An aspartate sits on a helix of the target, a tetratricopeptide repeat protein from Bacteroides stercoris, offering a negative charge beside a largely nonpolar patch. What should a nanobody bring to such a surface? All structures and outcomes here come from computation, with nothing measured experimentally.

Target: MKWFILSFIGVLLWSCQGKTSSGTDGDEQVSVPDTVLAYKYKESGKKKSANGNQHGAIDDYTKAICFNPNYDTAYHNRGVVKAAIGDYNGAISDYNKAIEIIRKYVFRRTWI

Starting nanobody: QVQLVESGGGLVRPGGSLRLSCAASGSISSFNIMGWYRQAPGKQRELVARIAKYGIIDYADSVKGRFTISRDNAKNAVYLQMNSLKPEDTAVYYCNALNFDGPEREYWGQGTQVTVSS

Numbering is sequential along each chain, not an antibody scheme. That aspartate, D72, initially hydrogen-bonds to binder N32 in CDR1. CDR2 lies along the target helix carrying I102 and V106, while D101 in CDR3 forms a salt bridge with target K42.

What does adding a hydroxyl in CDR3, F100Y, do?

Prediction: Computed binding holds about level. The ring keeps target Y105, leaves W111 and hydrogen-bonds to D72, but binder N32 loses its own bond to that aspartate, suggesting an even trade. The starting design remains the running best.

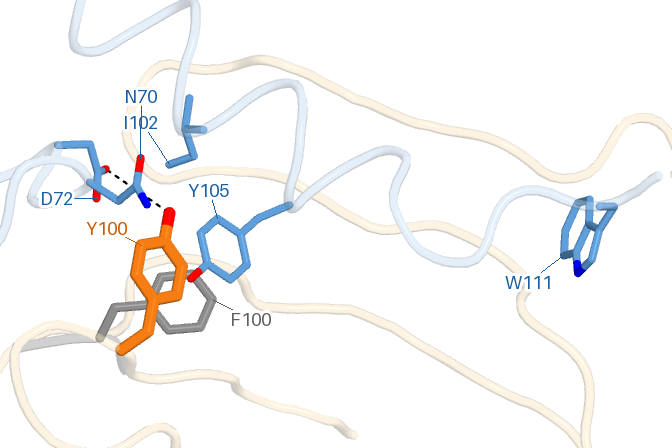
F100Y near target D72, Y105 and W111, with the old side chain gray, the new one orange and target residues blue. Only one of the repeated predictions is pictured each time, with dashes for its possible hydrogen bonds; the description keeps to bonds found in a majority of the models.

What about removing a charge in CDR2, with D58N?

Prediction: Computed binding goes up sharply. Where aspartate only rested against target F107, asparagine also touches V106 and hydrogen-bonds to its backbone. An amide can donate a hydrogen bond that a carboxylate cannot, which probably explains the gain. This becomes the running best.

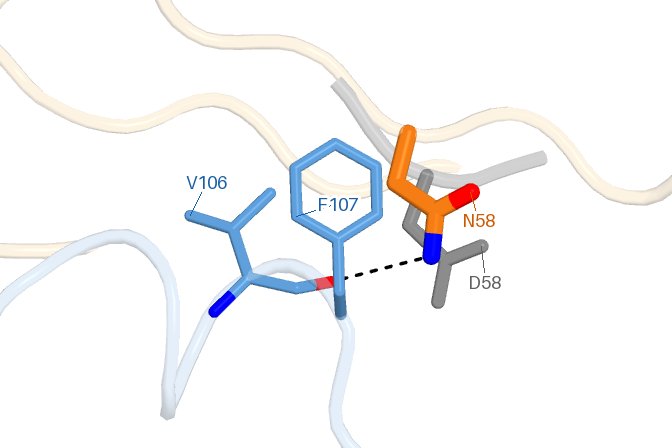
D58N beside target V106 and F107.

How do K53Y and I56L in CDR2 fare with L98E in CDR3?

Prediction: Computed binding goes down steeply. L56 keeps isoleucine's partners, and E98 gains a salt bridge with target R108. However, position 53 loses its hydrogen bond to target T73, and binder Y54 its bonding to target D72. Those losses may outweigh the new charge pair.

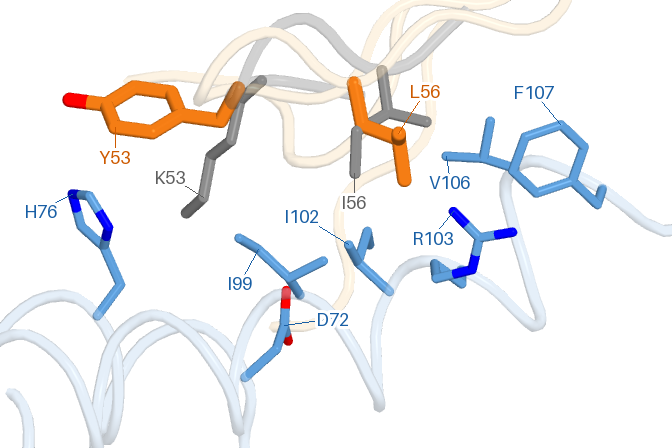
I56L and K53Y among target D72, H76, R103 and V106.

Suppose a step combines I33T in CDR1 with K53R and Y54N in CDR2?

Prediction: Computed binding goes far down, and no reliable pose emerges. Previously I33 covered target I102, Y105 and V106, while Y54 lay against target H76, A98 and I102. Smaller polar side chains plausibly cover this surface poorly, though no single change can be blamed.

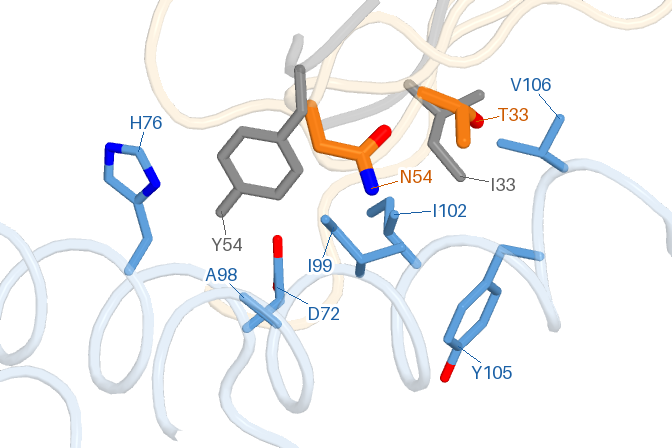
Y54N and I33T laid onto the earlier pose, near target D72, H76, I102 and V106.

And L98K alone?

Prediction: Down goes computed binding. Leucine only grazed target Y105, and lysine finds no lasting partner, while binder N32 loses its bond to target T73. Positive charge near target R108 may be unwelcome, but the contacts do not settle it.

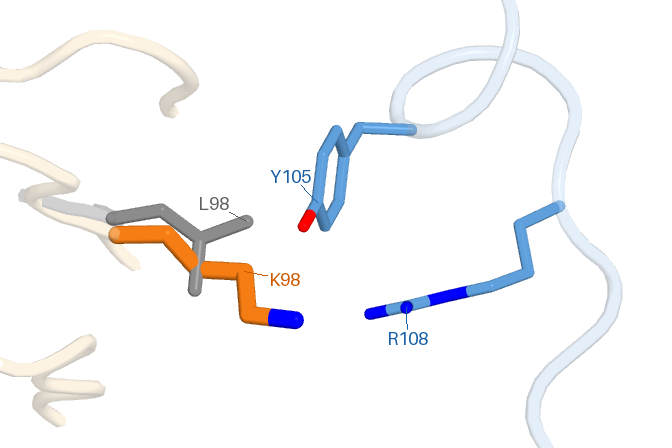
L98K near target Y105 and R108.

What happens when CDR2 takes Y54R, I56T and N58L together?

Prediction: Computed binding goes down heavily, leaving the binder's placement uncertain. The changes remove the ring at target H76, shrink the side chain against target R103 and V106, and discard the amide bonded to the target backbone. Any of these could contribute.

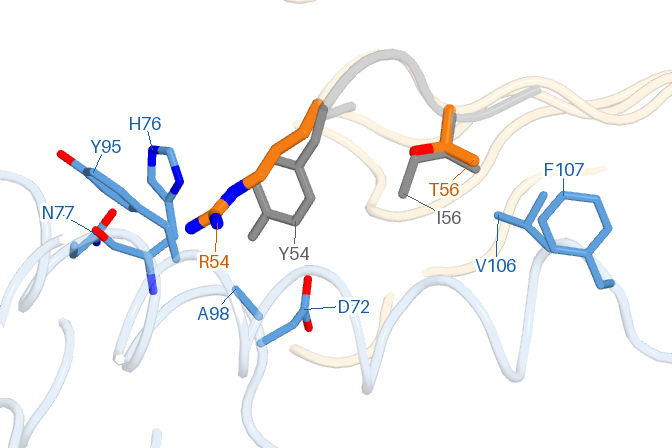
Y54R and I56T laid onto the earlier pose, near target D72, H76, V106 and F107.

What if Y54R comes with R50P in CDR2 and P103Y in CDR3?

Prediction: This step sends computed binding far down. R54 forms a salt bridge with target D72 but abandons A98 and I102. Proline cannot supply R50's hydrogen bonds to the target backbone, and Y103 settling against target V36 apparently does not compensate.

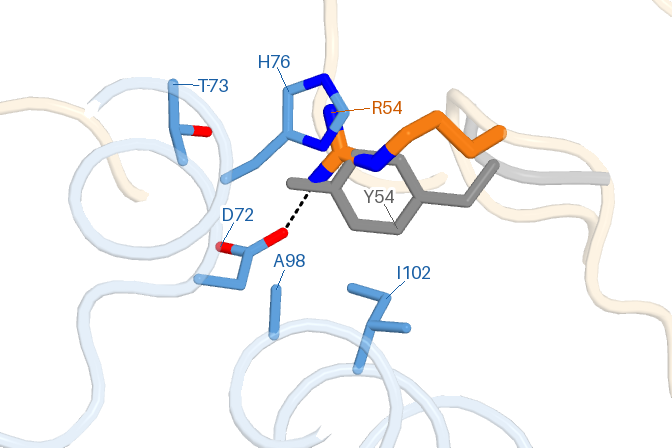
Y54R among target D72, H76, A98 and I102.

How does the interface respond to D101N and E106D in CDR3?

Prediction: Computed binding goes down by a wide margin. Neutral N101 loses the salt bridge to target K42 and the hydrogen bond to Y71, though its backbone reaches target N68. Binder position 106 has no stable contact either way, so the lost charge is the likelier cause.

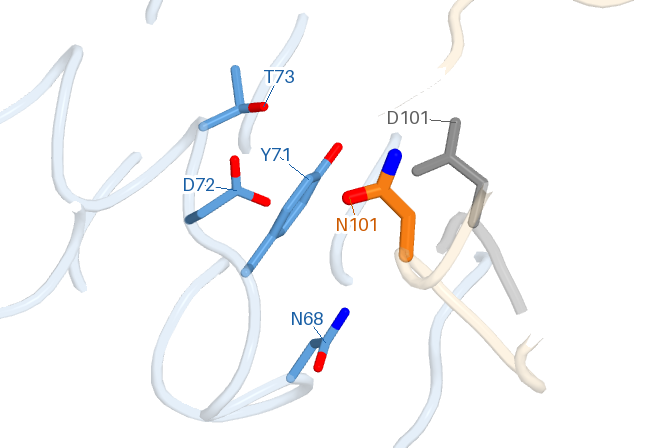
D101N near target N68 and Y71, with the old binder laid onto the new pose.

What follows from a ring in CDR1, N32H?

Prediction: Computed binding goes down markedly. Histidine keeps the hydrogen bonds to target D72 and T73 and adds contact with I102, yet binder Y54 loses its hold on D72. The larger residue seems to fit at its neighbour's expense.

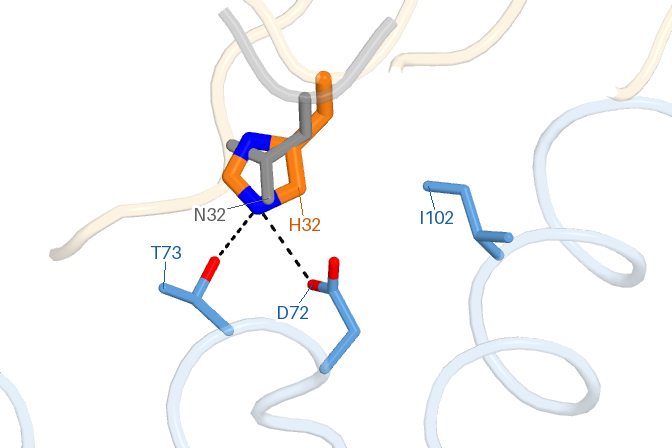
N32H beside target D72, T73 and I102.

Where does Y54R lead when paired with G102T in CDR3?

Prediction: Computed binding again goes far down. Of tyrosine's target partners, arginine retains only H76, while binder position 102 stays at the fringe of the interface. Suspicion falls mainly on losing the tyrosine.

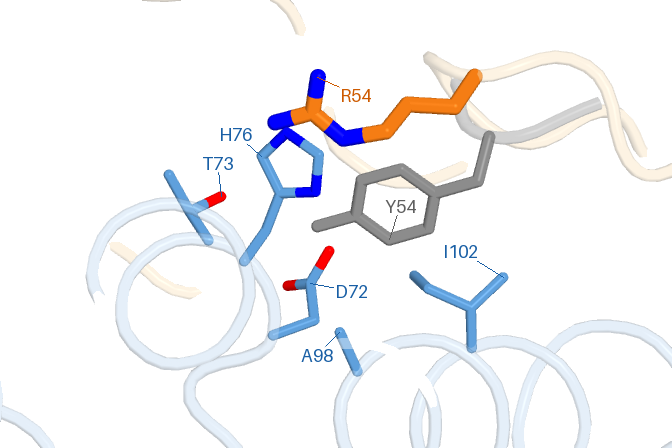
Y54R near target D72, T73 and H76.

What of Y54F, N58D and D101G together?

Prediction: Computed binding goes down greatly, with no dependable pose. Gone are the hydroxyl near target D72, the amide at target V106 and the charge facing target K42. Since this also reverses the earlier gain, the hydroxyl's own worth remains unknown.

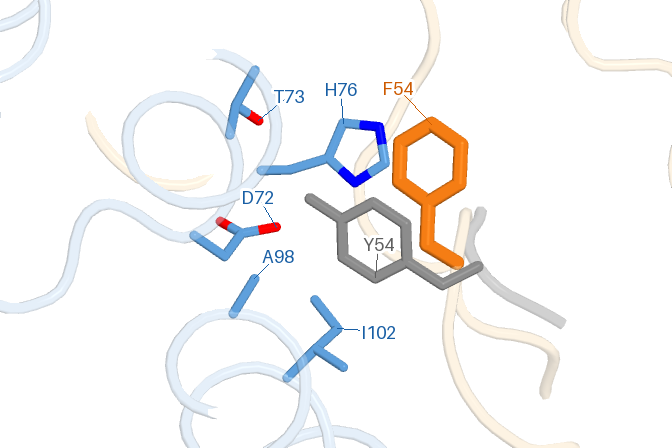
Y54F laid onto the earlier pose, near target D72, H76 and I102.

Suppose all three loops change, through I33L, R50D and F100I?

Prediction: Computed binding goes a long way down, and the nanobody sits differently. D50 pairs with target R103 in place of arginine's backbone bonds, L33 moves to target I99 and R103, and I100 leaves target Y105 for the area around T73. New contacts need not mean a better fit.

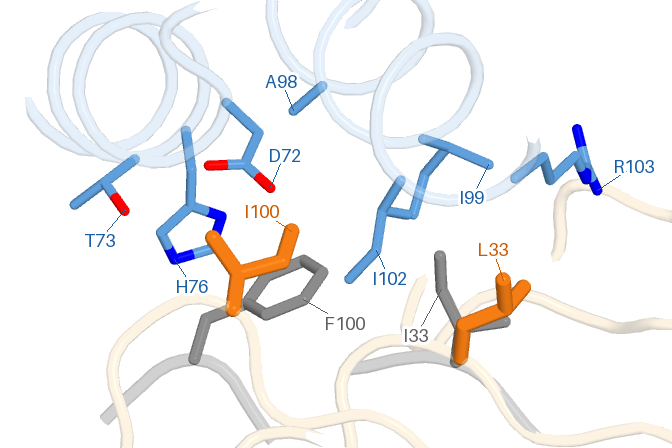
F100I and I33L near target T73, H76, I99 and R103, with the old binder laid onto the new pose.

With the running best still carrying only D58N, what do S30N in CDR1 and K53N in CDR2 do?

Prediction: Computed binding goes up. Position 53 switches its hydrogen bond from target T73 to D72, while binder Y54 and I56 gain contact with target I99 and I102, respectively. Position 30 has no regular partner before or after, so K53N is the likelier contributor, though it is not tested alone. Both changes carry forward.

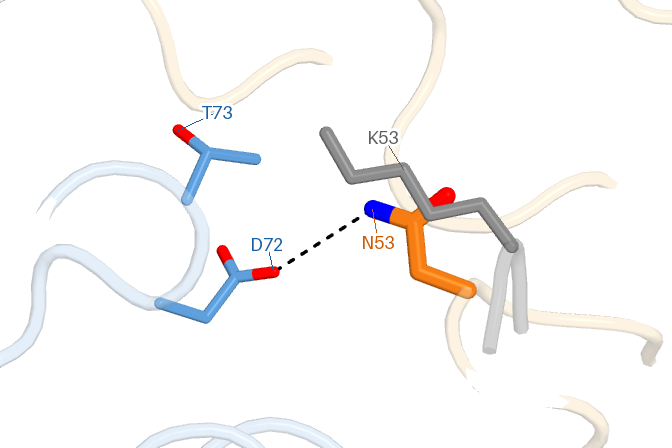
K53N beside target D72 and T73.

Does exchanging one positive residue for another in CDR3, R105K, matter?

Prediction: Computed binding goes down. Neither side chain holds the target steadily, but binder E104 loses its hydrogen bond to target Y105, so the effect may be indirect. The running best stays.

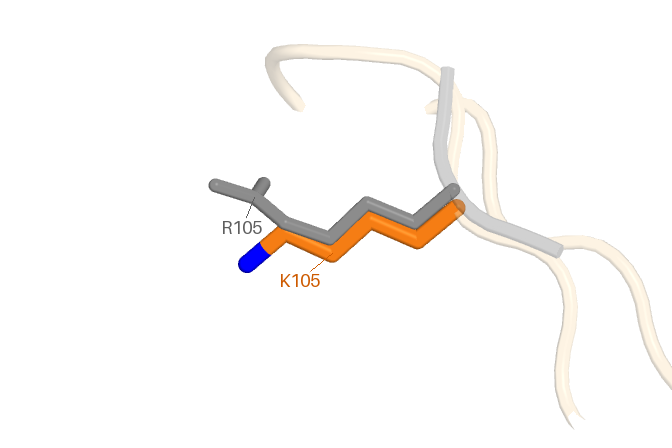
R105K, with no target residue close enough to draw.

And if R105K arrives with R50N and F100K?

Prediction: Up goes computed binding. K100 keeps phenylalanine's contact with target Y105, adding a salt bridge to D72 and a hydrogen bond to the N70 backbone. N50 gives up arginine's backbone bonds but removes a positive charge near target R108. Binder N58 loses its backbone bond too, while binder Y37 and N96 gain bonds to target R109. Better charge matching is a plausible explanation, with K105 still making no lasting contact. All three changes join the running best.

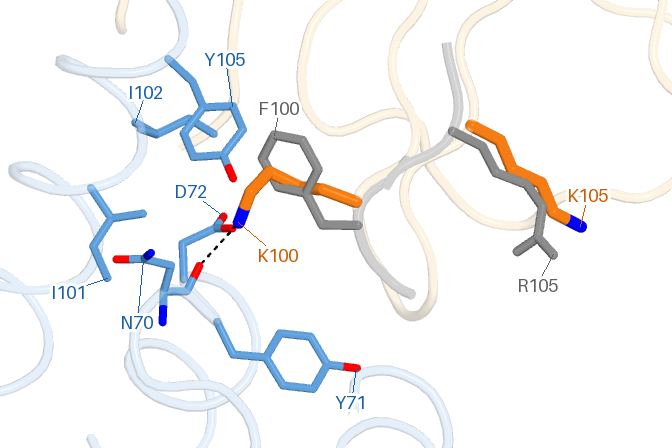
F100K and R105K, shown with target N70, D72 and Y105.

What does a larger ring in CDR2, Y54W, bring?

Prediction: Computed binding goes down sharply. Tryptophan still hydrogen-bonds to target D72, but loses that residue's backbone and the contact with target I102. The pose shifts, suggesting that the ring is too bulky for tyrosine's niche.

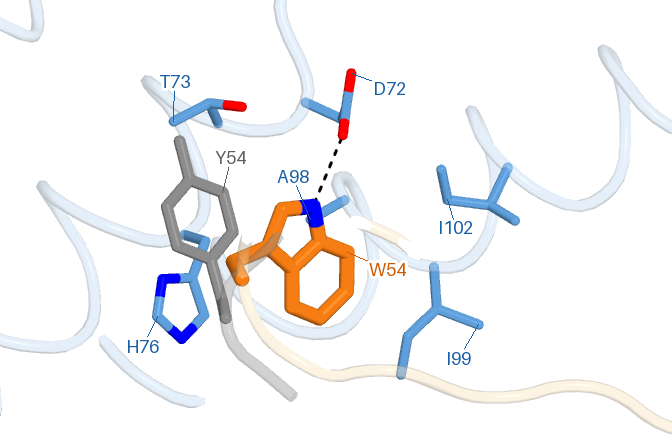
Y54W among target D72, H76, I99 and I102, with the old binder laid onto the new pose.

The best design overall carries S30N, R50N, K53N, D58N, F100K and R105K, and its computed binding is far above that of the start.

Final nanobody: QVQLVESGGGLVRPGGSLRLSCAASGSISNFNIMGWYRQAPGKQRELVANIANYGIINYADSVKGRFTISRDNAKNAVYLQMNSLKPEDTAVYYCNALNKDGPEKEYWGQGTQVTVSS

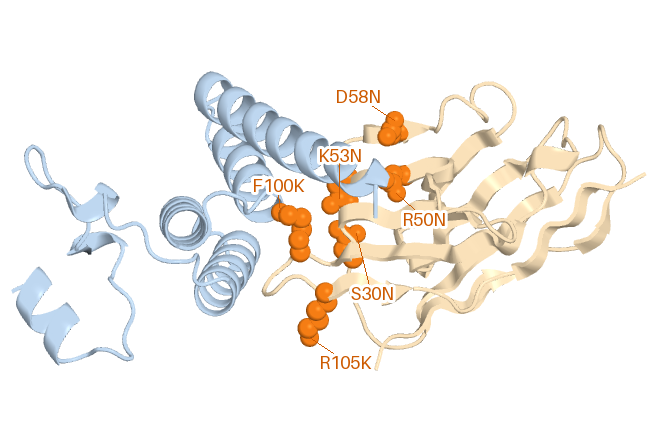
The whole final complex, with the target pale blue, the binder pale orange and side chains that differ from the start as orange spheres.

So what does this target want? The predictions favor tyrosine at binder position 54, joining target D72 to the nonpolar surface around A98 and I102, with isoleucines at 33 and 56 covering the helix around target V106. They favor matched charges in CDR3: lysine at 100 for target D72, and aspartate at 101 for target K42. Compact asparagines suit binder positions 32, 53 and 58, and also 50 in the company of K100 and K105. They disfavor replacing Y54, adding bulk at 32, placing charge at 58 or 98, and neutralizing 101, although several of these lessons rest on combined changes. Finally, they give no reason to gain a salt bridge at the cost of the packing and hydrogen bonds around Y54.